# Substitutions in an antibody Fv against calponin-2

The target is the calponin-homology (CH) domain of human calponin-2.

Target sequence: PQKEAELRTWIEGLTGLSIGPDFQKGLKDGTILCTLMNKLQPGSVPKINRSMQNWHQLENLSNFIKAMVSYGMNPVDLFEANDLFESGNMTQVQVSLLALAGKAK

Starting Fv, numbered sequentially along each chain: VH: QVQLVQSGAEVKKPGASVKVSCKASGYSFDDGEYEWVRQAPRQGLEWMGEIMFKFDYIRLNQKFKDRVTMTRDTSTSTVYMELSSLRSEDTAVYYCARNEPYRNQTYWGQGTLVTVSS VL: DIVMTQTPLSLSVTPGQPASISCRSSQSDVDSDGDVLLYWYLHKPGQPPQLLIYEVSKRASGVPDRFSGSGSGTDFTLKISRVEAEDVGVYYCMQSTPDTNTFGGGTKVEIK

In silico complex, binder last:
């Protein structure tokens, strides 16, 4: 809960976008996270899909994860798209985003 | 041109399993979403689940979650749906479908009749 | 569980006349900004189902413009501006939510 609030502050501060009241649902479509990566490393996610279709939201998340790899993230700190999209492992999502924030410092 | 060809009709006893195949041809196998829909006699359509192999993403109707498995064989471009612990109410025509990414076009298999009787 | 209720259960239509089919969701969903992924399918006798409308109002590839979809929230409508003989079959709506997809009970359309 406290770490989620810290992540919220960091992500919203960098992107200028609101996640909304539910952390998972706000990040699920991948648009905020892709925007975040472009702030950390311009051009790292050149296309961000704006679609309600699951395929395109999962593609956003896949592209975000690939951008984290290119940014130099340790593989053990990555999450899989379903960890966020289906709430499959929100703990790993949190671990991953905290690691990303640490690397960005 | 995408084509989906399903395996032939099956007769099973209650408690058995059935594995229906759906061979795709014509397009890249992994660049689409696959789903399974069934229709019992004199009933409407019932969605069973979907799979996007590109993203290791699967979503199942909770009614079938513990009894349905969806797999693939990339070398033969074939999707499989296995339904276990069959009951008489599982008698139905089972359809596979492939949706393009925007879901503006869907290709369907011809259907596979599965009959469960004692 | 979501229930999708279609009305009417059947229509008998004179060729060339309009038809309207209603689909109502038991769940006002959606977590997001109120948008719902709603689809319409036609299942003709002896054929697999076919997609008519995706995303509430968008016609699938090859679908004639006499078919139109509309609606929001929990209430959705498929209209056929001029019914033709080839339009005979059972029409189904399907709502897609993050957790599941749910078909309506179907509306049979036949020519009188």
């Amino acid at each position: 809960p406290q770490k989620e609030a810290e992540l919220r502050t960091w992500i919203e501060g960098l992107t200028g976008l609101s996640i909304g009241p539910d952390f998972q649902k706000g990040l699920k479509d991948g648009t905020i996270l892709c925007t975040l990566m472009n702030k950390l490393q311009p051009g790292s996610v050149p296309k961000i899909n704006r679609s309600m279709q699951n395929w395109h939201q999962l593609e956003n998340l896949s592209n975000f994860i690939k951008a984290m790899v290119s940014y130099g993230m340790n593989p053990v700190d990555l999450f899989e798209a379903n960890d966020l999209f289906e709430s499959g492992n929100m703990t790993q999502v949190q671990v991953s985003l905290l690691a990303l924030a640490g690397k960005a410092k | 041109q995408v084509q989906l060809v399903q395996s032939g009709a099956e007769v099973k006893k209650p408690g058995a399993s059935v594995k229906v195949s759906c061979k795709a041809s014509g397009y890249s196998f992994d660049d689409g979403e696959y789903e399974w829909v069934r229709q019992a006699p004199r009933q409407g359509l019932e969605w069973m689940g979907e799979i996007m192999f590109k993203f290791d993403y699967i979503r199942l109707n909770q009614k079938f979650k513990d009894r349905v498995t969806m797999t693939r064989d990339t070398s033969t471009s074939t999707v499989y749906m296995e339904l276990s612990s069959l009951r008489s109410e599982d008698t139905a025509v089972y359809y596979c479908a492939r949706n393009e990414p925007y879901r503006n076009q869907t290709y369907w298999g011809q259907g596979t009749l599965v009959t469960v009787s004692s | 569980d979501i229930v999708m209720t279609q009305t009417p259960l059947s229509l008998s239509v004179t060729p060339g006349q309009p038809a309207s089919i209603s689909c109502r969701s038991s769940q006002s969903d959606v977590d997001s900004d109120g948008d719902v992924l709603l689809y319409w399918y036609l299942h003709k006798p002896g054929q697999p189902p076919q997609l008519l409308i995706y995303e509430v109002s968008k016609r699938a590839s090859g679908v004639p413009d006499r078919f139109s979809g509309s609606g929001s929230g929990t209430d959705f409508t498929l209209k056929i501006s001029r019914v033709e003989a080839e339009d005979v079959g059972v029409y189904y709506c399907m709502q897609s939510t993050p957790d599941t997809n749910t078909f309506g009970g179907g509306t049979k359309v036949e020519i009188k």

Every structure and effect on binding below is a computational judgment from a structure prediction model, not a measurement.

Round 1. VH Y57 lies against target L58, N82, F85 and E86, hydrogen-bonding to E86, while VH P101 meets target W55 and H56. What does VH Y57->N + VH P101->S do? Prediction: The pair is neutral in silico, so the starting design remains the running best. VH N57 loses target F85 but hydrogen-bonds to N82 and E86, and VH S101 adds a bond to target H56. New polar contacts may offset the lost ring.

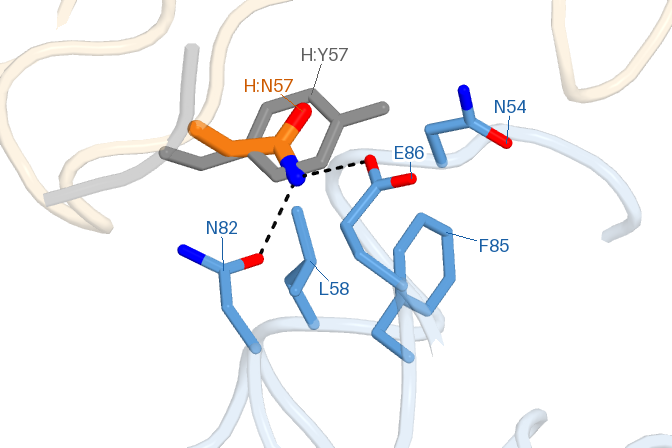
VH Y57->N beside target N54, L58, N82, F85 and E86, with the old side chain gray, the new one orange and target residues blue. Only one of the repeated predictions is pictured each time, with dashes for its possible hydrogen bonds; only those that persist from model to model count as bonds in the text.

Round 2. VH D56 makes a backbone hydrogen bond to target N82, and VL Y39 grazes target Q53. How does VH D56->L + VL Y39->V fare? Prediction: Computed binding holds level, and neither substitution is kept. Valine falls short of the target, while leucine retains the bond, probably because a backbone contact needs no particular side chain.

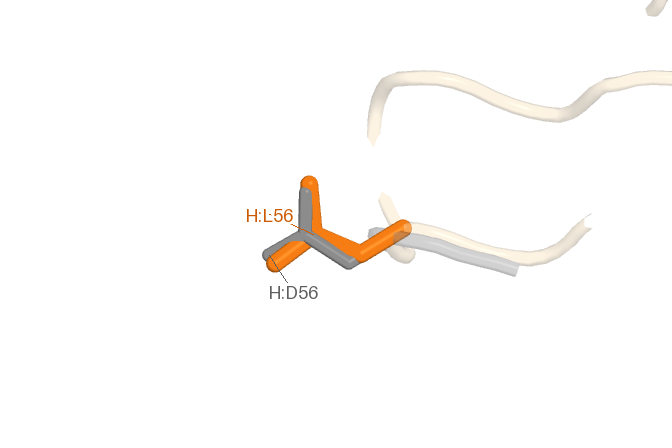
VH D56->L, with no target residue near enough to show.

Round 3. VH G32 brushes target W55, and VL D35 rests on target M52. What follows from VH G32->I + VL D35->I? Prediction: The pair is predicted to be neutral and is dropped. Both isoleucines make much the same contacts as their predecessors, and extra packing by neighbors on target W55 and M52 brings no evident benefit.

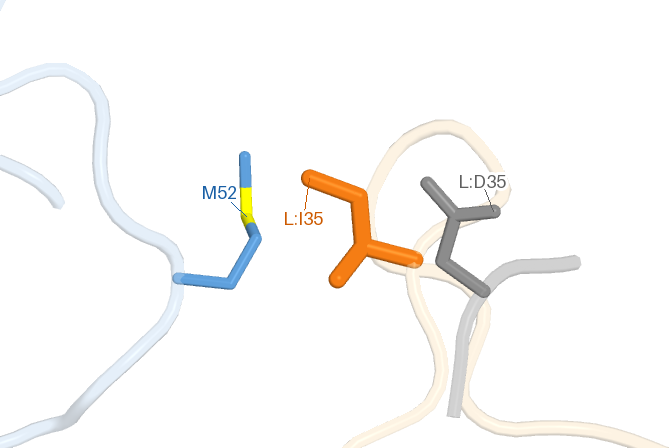
VL D35->I beside target M52, with the earlier binder overlaid on the new pose.

Round 4. VH Y57 both packs and hydrogen-bonds at target E86, whereas VL D33 has no stable partner. What about VH Y57->F + VL D33->Y? Prediction: This is predicted to boost binding and becomes the running best. VH F57 packs against target L58, F85 and E86 without the hydrogen bond, and VL Y33 skims target D29. Phenylalanine may suit this partly hydrophobic patch, though either substitution could be responsible.

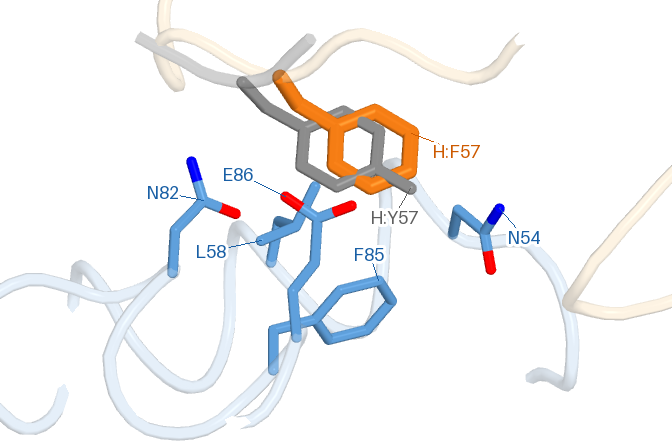
VH Y57->F among target N54, L58, N82, F85 and E86.

Round 5. VH D31 lightly touches target W55, as VL Y33 does target D29. What is the effect of VH D31->W + VL Y33->T? Prediction: Computed binding goes down sharply, and the pair is discarded. The Fv cannot be placed reliably, so contacts offer no explanation. Bulky tryptophan might crowd the interface edge.

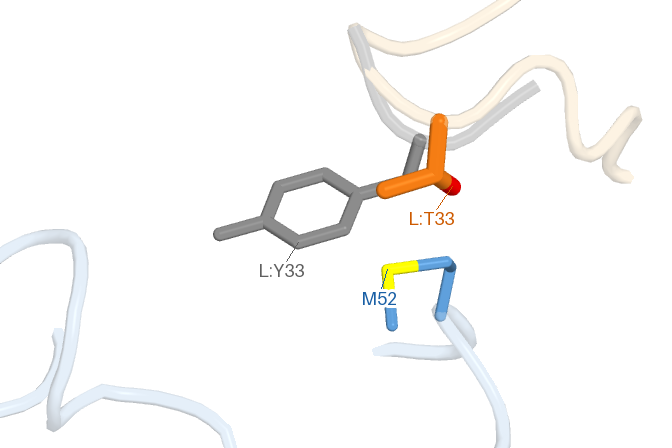
VL Y33->T near target M52, with the earlier binder overlaid on the new pose.

Round 6. VH G32 grazes target W55, and VH K54 packs against it. How does VH G32->F + VH K54->N compare? Prediction: It underperforms the running best in silico and is dropped. Phenylalanine still only grazes target W55, asparagine keeps contact, and VL gains hydrogen bonds to target M52 and Q53. Losing lysine's charge near target E59, its salt-bridge partner in the starting design, may matter.

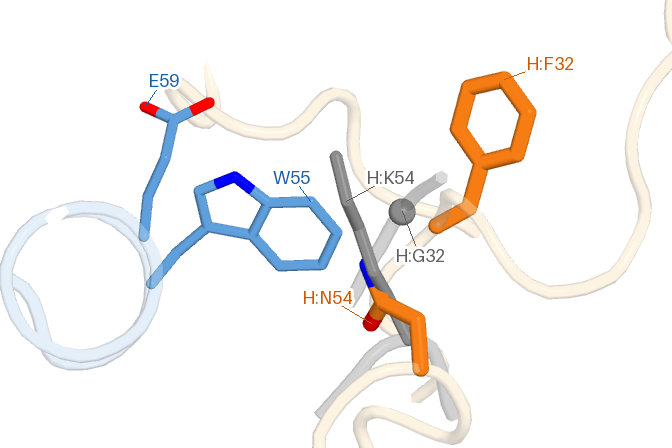
VH G32->F + VH K54->N beside target W55 and E59.

Round 7. VH M52 sits against target N54 and W55, and VL Y33 skims target D29. What does VH M52->L + VL Y33->D do? Prediction: The calculation finds little difference, so the running best stands. Leucine preserves the packing, while aspartate has no lasting target contact. This hints that VH F57 mattered more than VL Y33 in round 4.

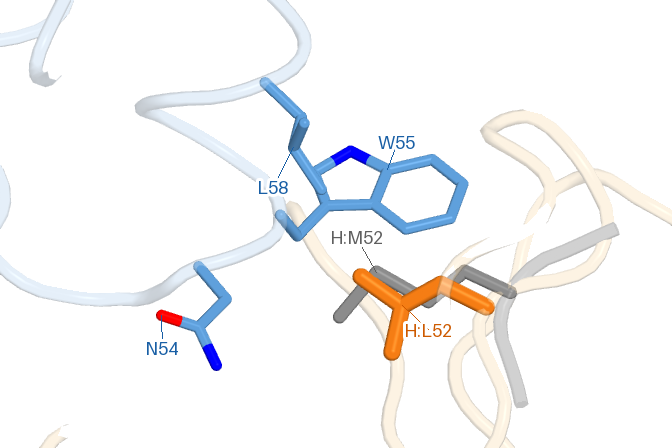
VH M52->L beside target N54, W55 and L58.

Round 8. VL D31 makes no consistent target contact. Does VL D31->V matter? Prediction: It is predicted to be neutral and is not kept. Valine also stays clear of the target, which probably explains the tolerance despite a few shifted contacts elsewhere.

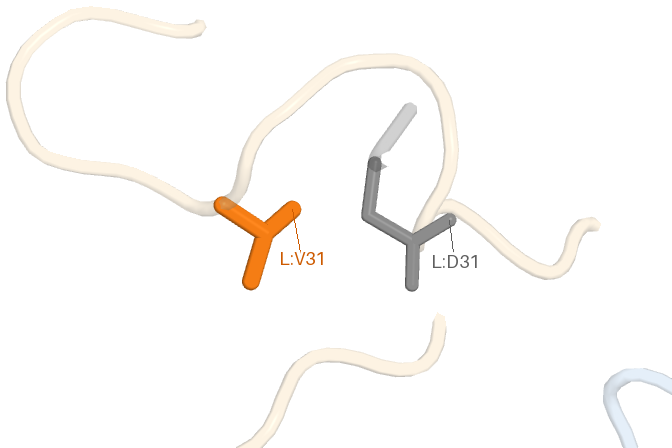
VL D31->V, with the earlier binder overlaid on the new pose and no target residue in range.

Round 9. VH E33 brushes target W55, while VH F55 contacts target W55, L58, E59 and S62 and bonds through its backbone to N82. What comes of VH E33->W + VH F55->D? Prediction: The pair is strongly disfavored by the calculation and is rejected. No dependable binding arrangement emerges. Replacing a well-packed ring with a negative charge beside target E59 is a plausible cause, though the added tryptophan may contribute.

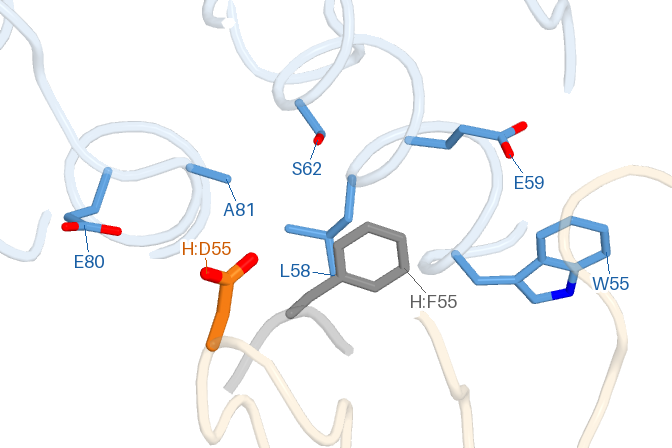
VH F55->D among target W55, L58, E59, S62, E80 and A81.

Round 10. VH N104 has no stable contact with the target. What happens with VH N104->H? Prediction: Computed binding goes up, making this the running best. Histidine only just reaches target Q53, but VH Y102 gains hydrogen bonds to target W55 and E59 and packs against E59. The benefit may therefore be indirect, through the shape of CDR-H3.

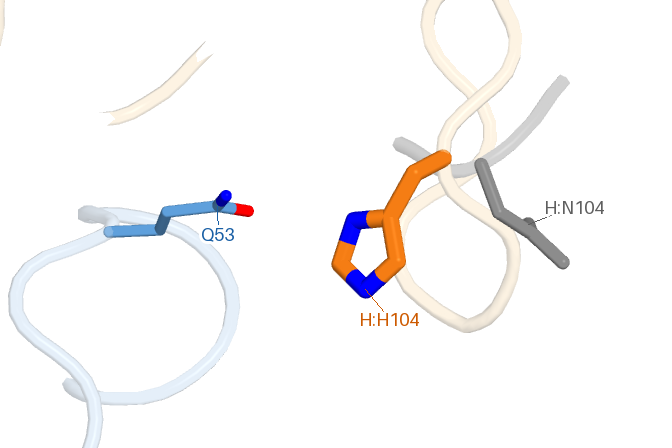
VH N104->H beside target Q53.

Round 11. VH E50 grazes target N54, and the VH D56 backbone bonds to target N82. How does VH E50->Q + VH D56->Y fare? Prediction: It is predicted to be highly deleterious and is dropped. The placement is too uncertain to read contacts. Since leucine was tolerated at VH 56, tyrosine's bulk or the lost VH E50 charge seems a likelier cause than losing aspartate.

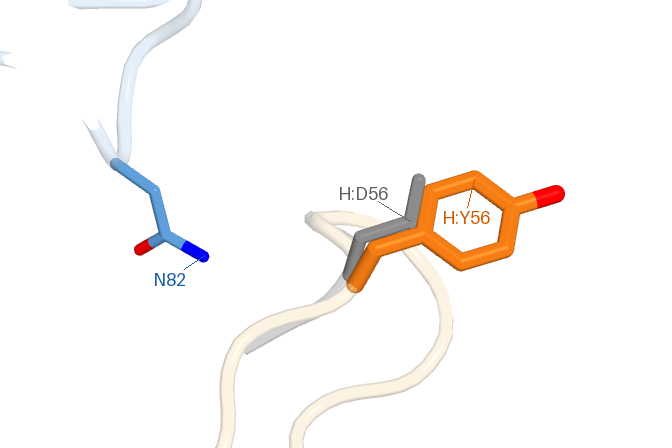
VH D56->Y beside target N82.

Round 12. VH M52 still lies against target N54 and W55. What does VH M52->L do alone? Prediction: Computed binding is essentially unchanged, and methionine stays. Leucine covers the same two residues, suggesting that either medium-sized hydrophobic side chain serves.

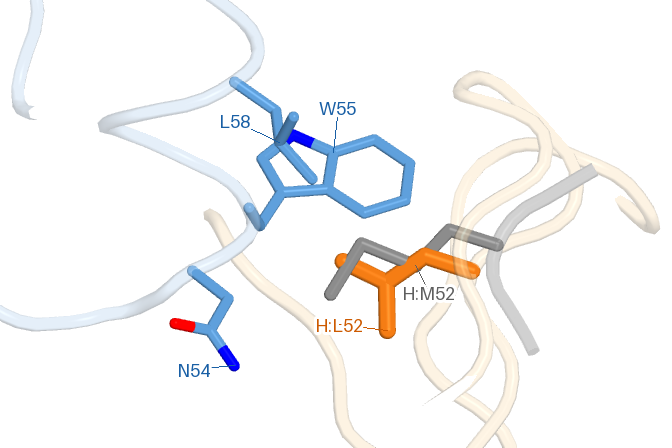
VH M52->L with target N54, W55 and L58.

Round 13. VH G32 skims target W55, and VL E55 hydrogen-bonds to target Q53. What about VH G32->M + VL E55->T? Prediction: The pair is predicted to diminish binding greatly and is discarded. Methionine adds little contact, threonine trades the bond for packing on target M52, and VH Y102 loses some contacts with target W55 and E59. These losses may outweigh gains elsewhere, but the VL E55 bond also vanished harmlessly in round 12, so it is an incomplete explanation.

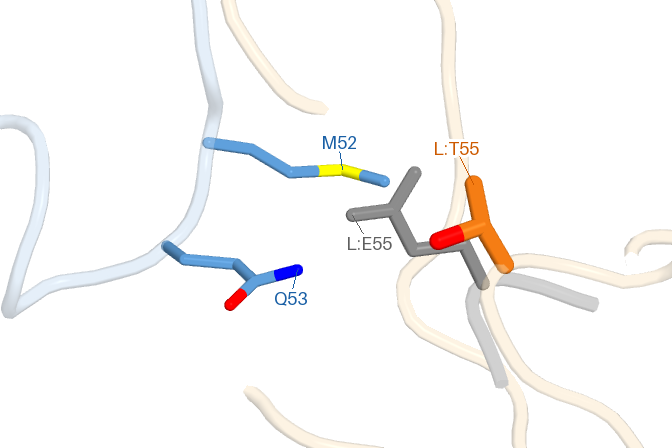
VL E55->T beside target M52 and Q53.

Round 14. VH F57 rests on target L58, F85 and E86, while VH Y102 engages target W55, H56 and E59. What follows from VH F57->Y + VH Y102->L? Prediction: It underperforms badly in silico, leaving the running best unchanged. No trustworthy pose results. Leucine cannot make tyrosine's side-chain hydrogen bonds, and reversing the round 4 substitution at VH 57 may add to the cost.

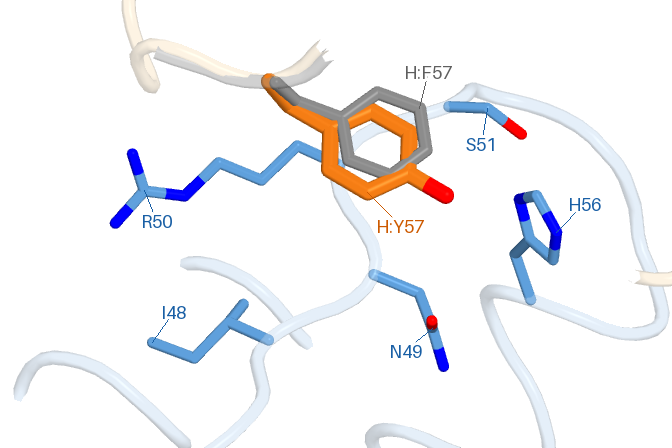
VH F57->Y with target I48, N49, R50, S51 and H56, the earlier binder overlaid on the new pose.

Round 15. VH Y102 hydrogen-bonds to target W55 and E59 and packs against H56 and E59, while VL V30 has no regular partner. How does VH Y102->D + VL V30->D compare? Prediction: It is slightly favored by the calculation and becomes the running best. VH D102 hydrogen-bonds to target H56, VH P101 loses its own bond there, and VL D30 stays off the target. Aspartate may suit the histidine, but the sparser contacts do not clearly explain the gain, and neither substitution is isolated.

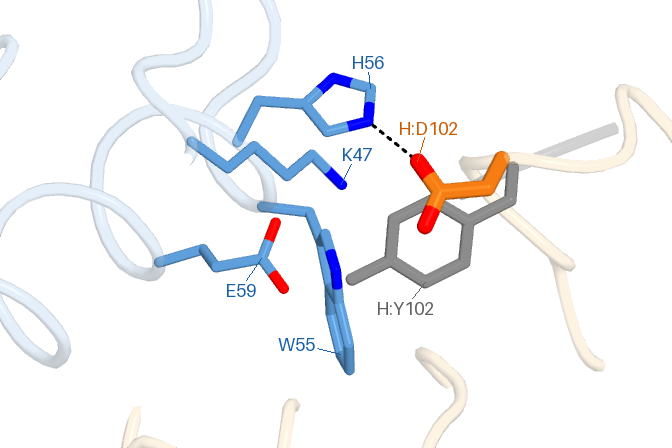
VH Y102->D among target K47, W55, H56 and E59.

Round 16. VH G32 brushes target W55, and VH T106 lacks any lasting target contact. What does VH G32->A + VH T106->S do? Prediction: The pair is neutral in silico and is not carried forward. Neither new side chain adds contact. VH D102 switches from bonding to packing at target H56, perhaps balanced by new hydrogen bonds to target Q53 and N54.

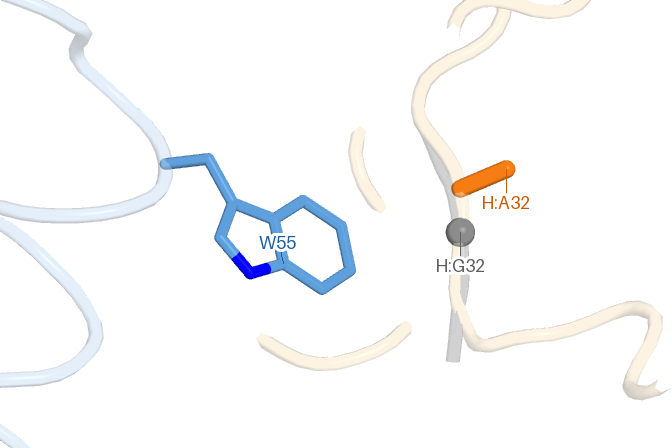
VH G32->A beside target W55.

Round 17. With VH G32 still brushing target W55, what does VH G32->A do alone? Prediction: Computed binding goes down slightly, so glycine stays. Alanine's contact remains marginal. Despite gains elsewhere, hydrogen bonds from VH F55 to target N82 and from VH D102 to target H56 disappear. Glycine may permit a mildly preferable loop shape, an effect that the accompanying substitutions could mask in rounds 3 and 16.

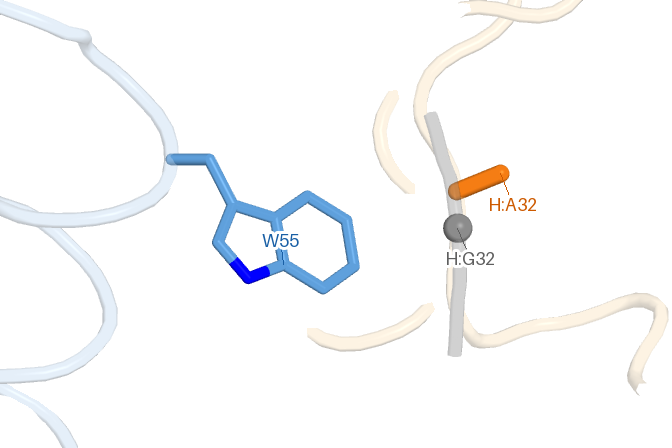
VH G32->A next to target W55.

The overall best is the round 15 design, carrying VH Y57->F + VH Y102->D + VH N104->H + VL V30->D + VL D33->Y. It far outperforms the start in silico, and its interface is predicted with moderate confidence.

Final Fv: VH: QVQLVQSGAEVKKPGASVKVSCKASGYSFDDGEYEWVRQAPRQGLEWMGEIMFKFDFIRLNQKFKDRVTMTRDTSTSTVYMELSSLRSEDTAVYYCARNEPDRHQTYWGQGTLVTVSS VL: DIVMTQTPLSLSVTPGQPASISCRSSQSDDDSYGDVLLYWYLHKPGQPPQLLIYEVSKRASGVPDRFSGSGSGTDFTLKISRVEAEDVGVYYCMQSTPDTNTFGGGTKVEIK

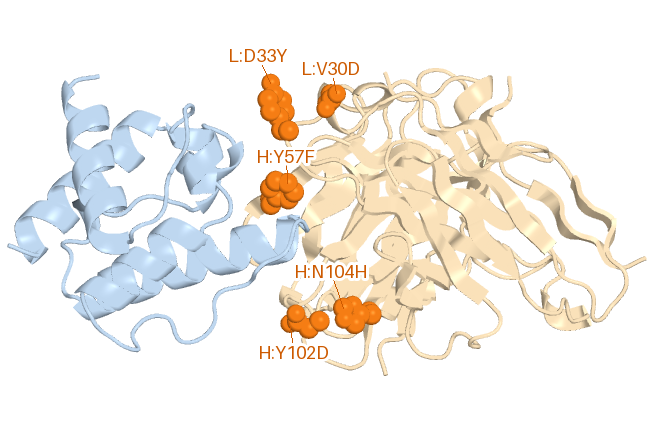
The final complex, with the target pale blue, the binder pale orange and side chains that differ from the start as orange spheres.

For this target, the predictions favor a largely hydrophobic CDR-H2 surface against target W55, L58 and F85. That means phenylalanines at VH 55 and 57 and methionine or leucine at VH 52, with lysine retained at VH 54 and a backbone hydrogen bond from VH 56 to target N82. In CDR-H3, they favor histidine at VH 104, proline or serine at VH 101 against target W55, and a hydrogen-bonding side chain such as aspartate at VH 102 near target H56. VL D35 and L37 cover target M52, and VL E55 gives target Q53 a polar partner.

The calculations show no gain from enlarging VH G32. They disfavor designs with bulky aromatics at VH 31, 33 or 56, aspartate at VH 55, leucine at VH 102, or loss of the glutamate at VH 50 or VL 55, although each of those warnings rests on paired substitutions.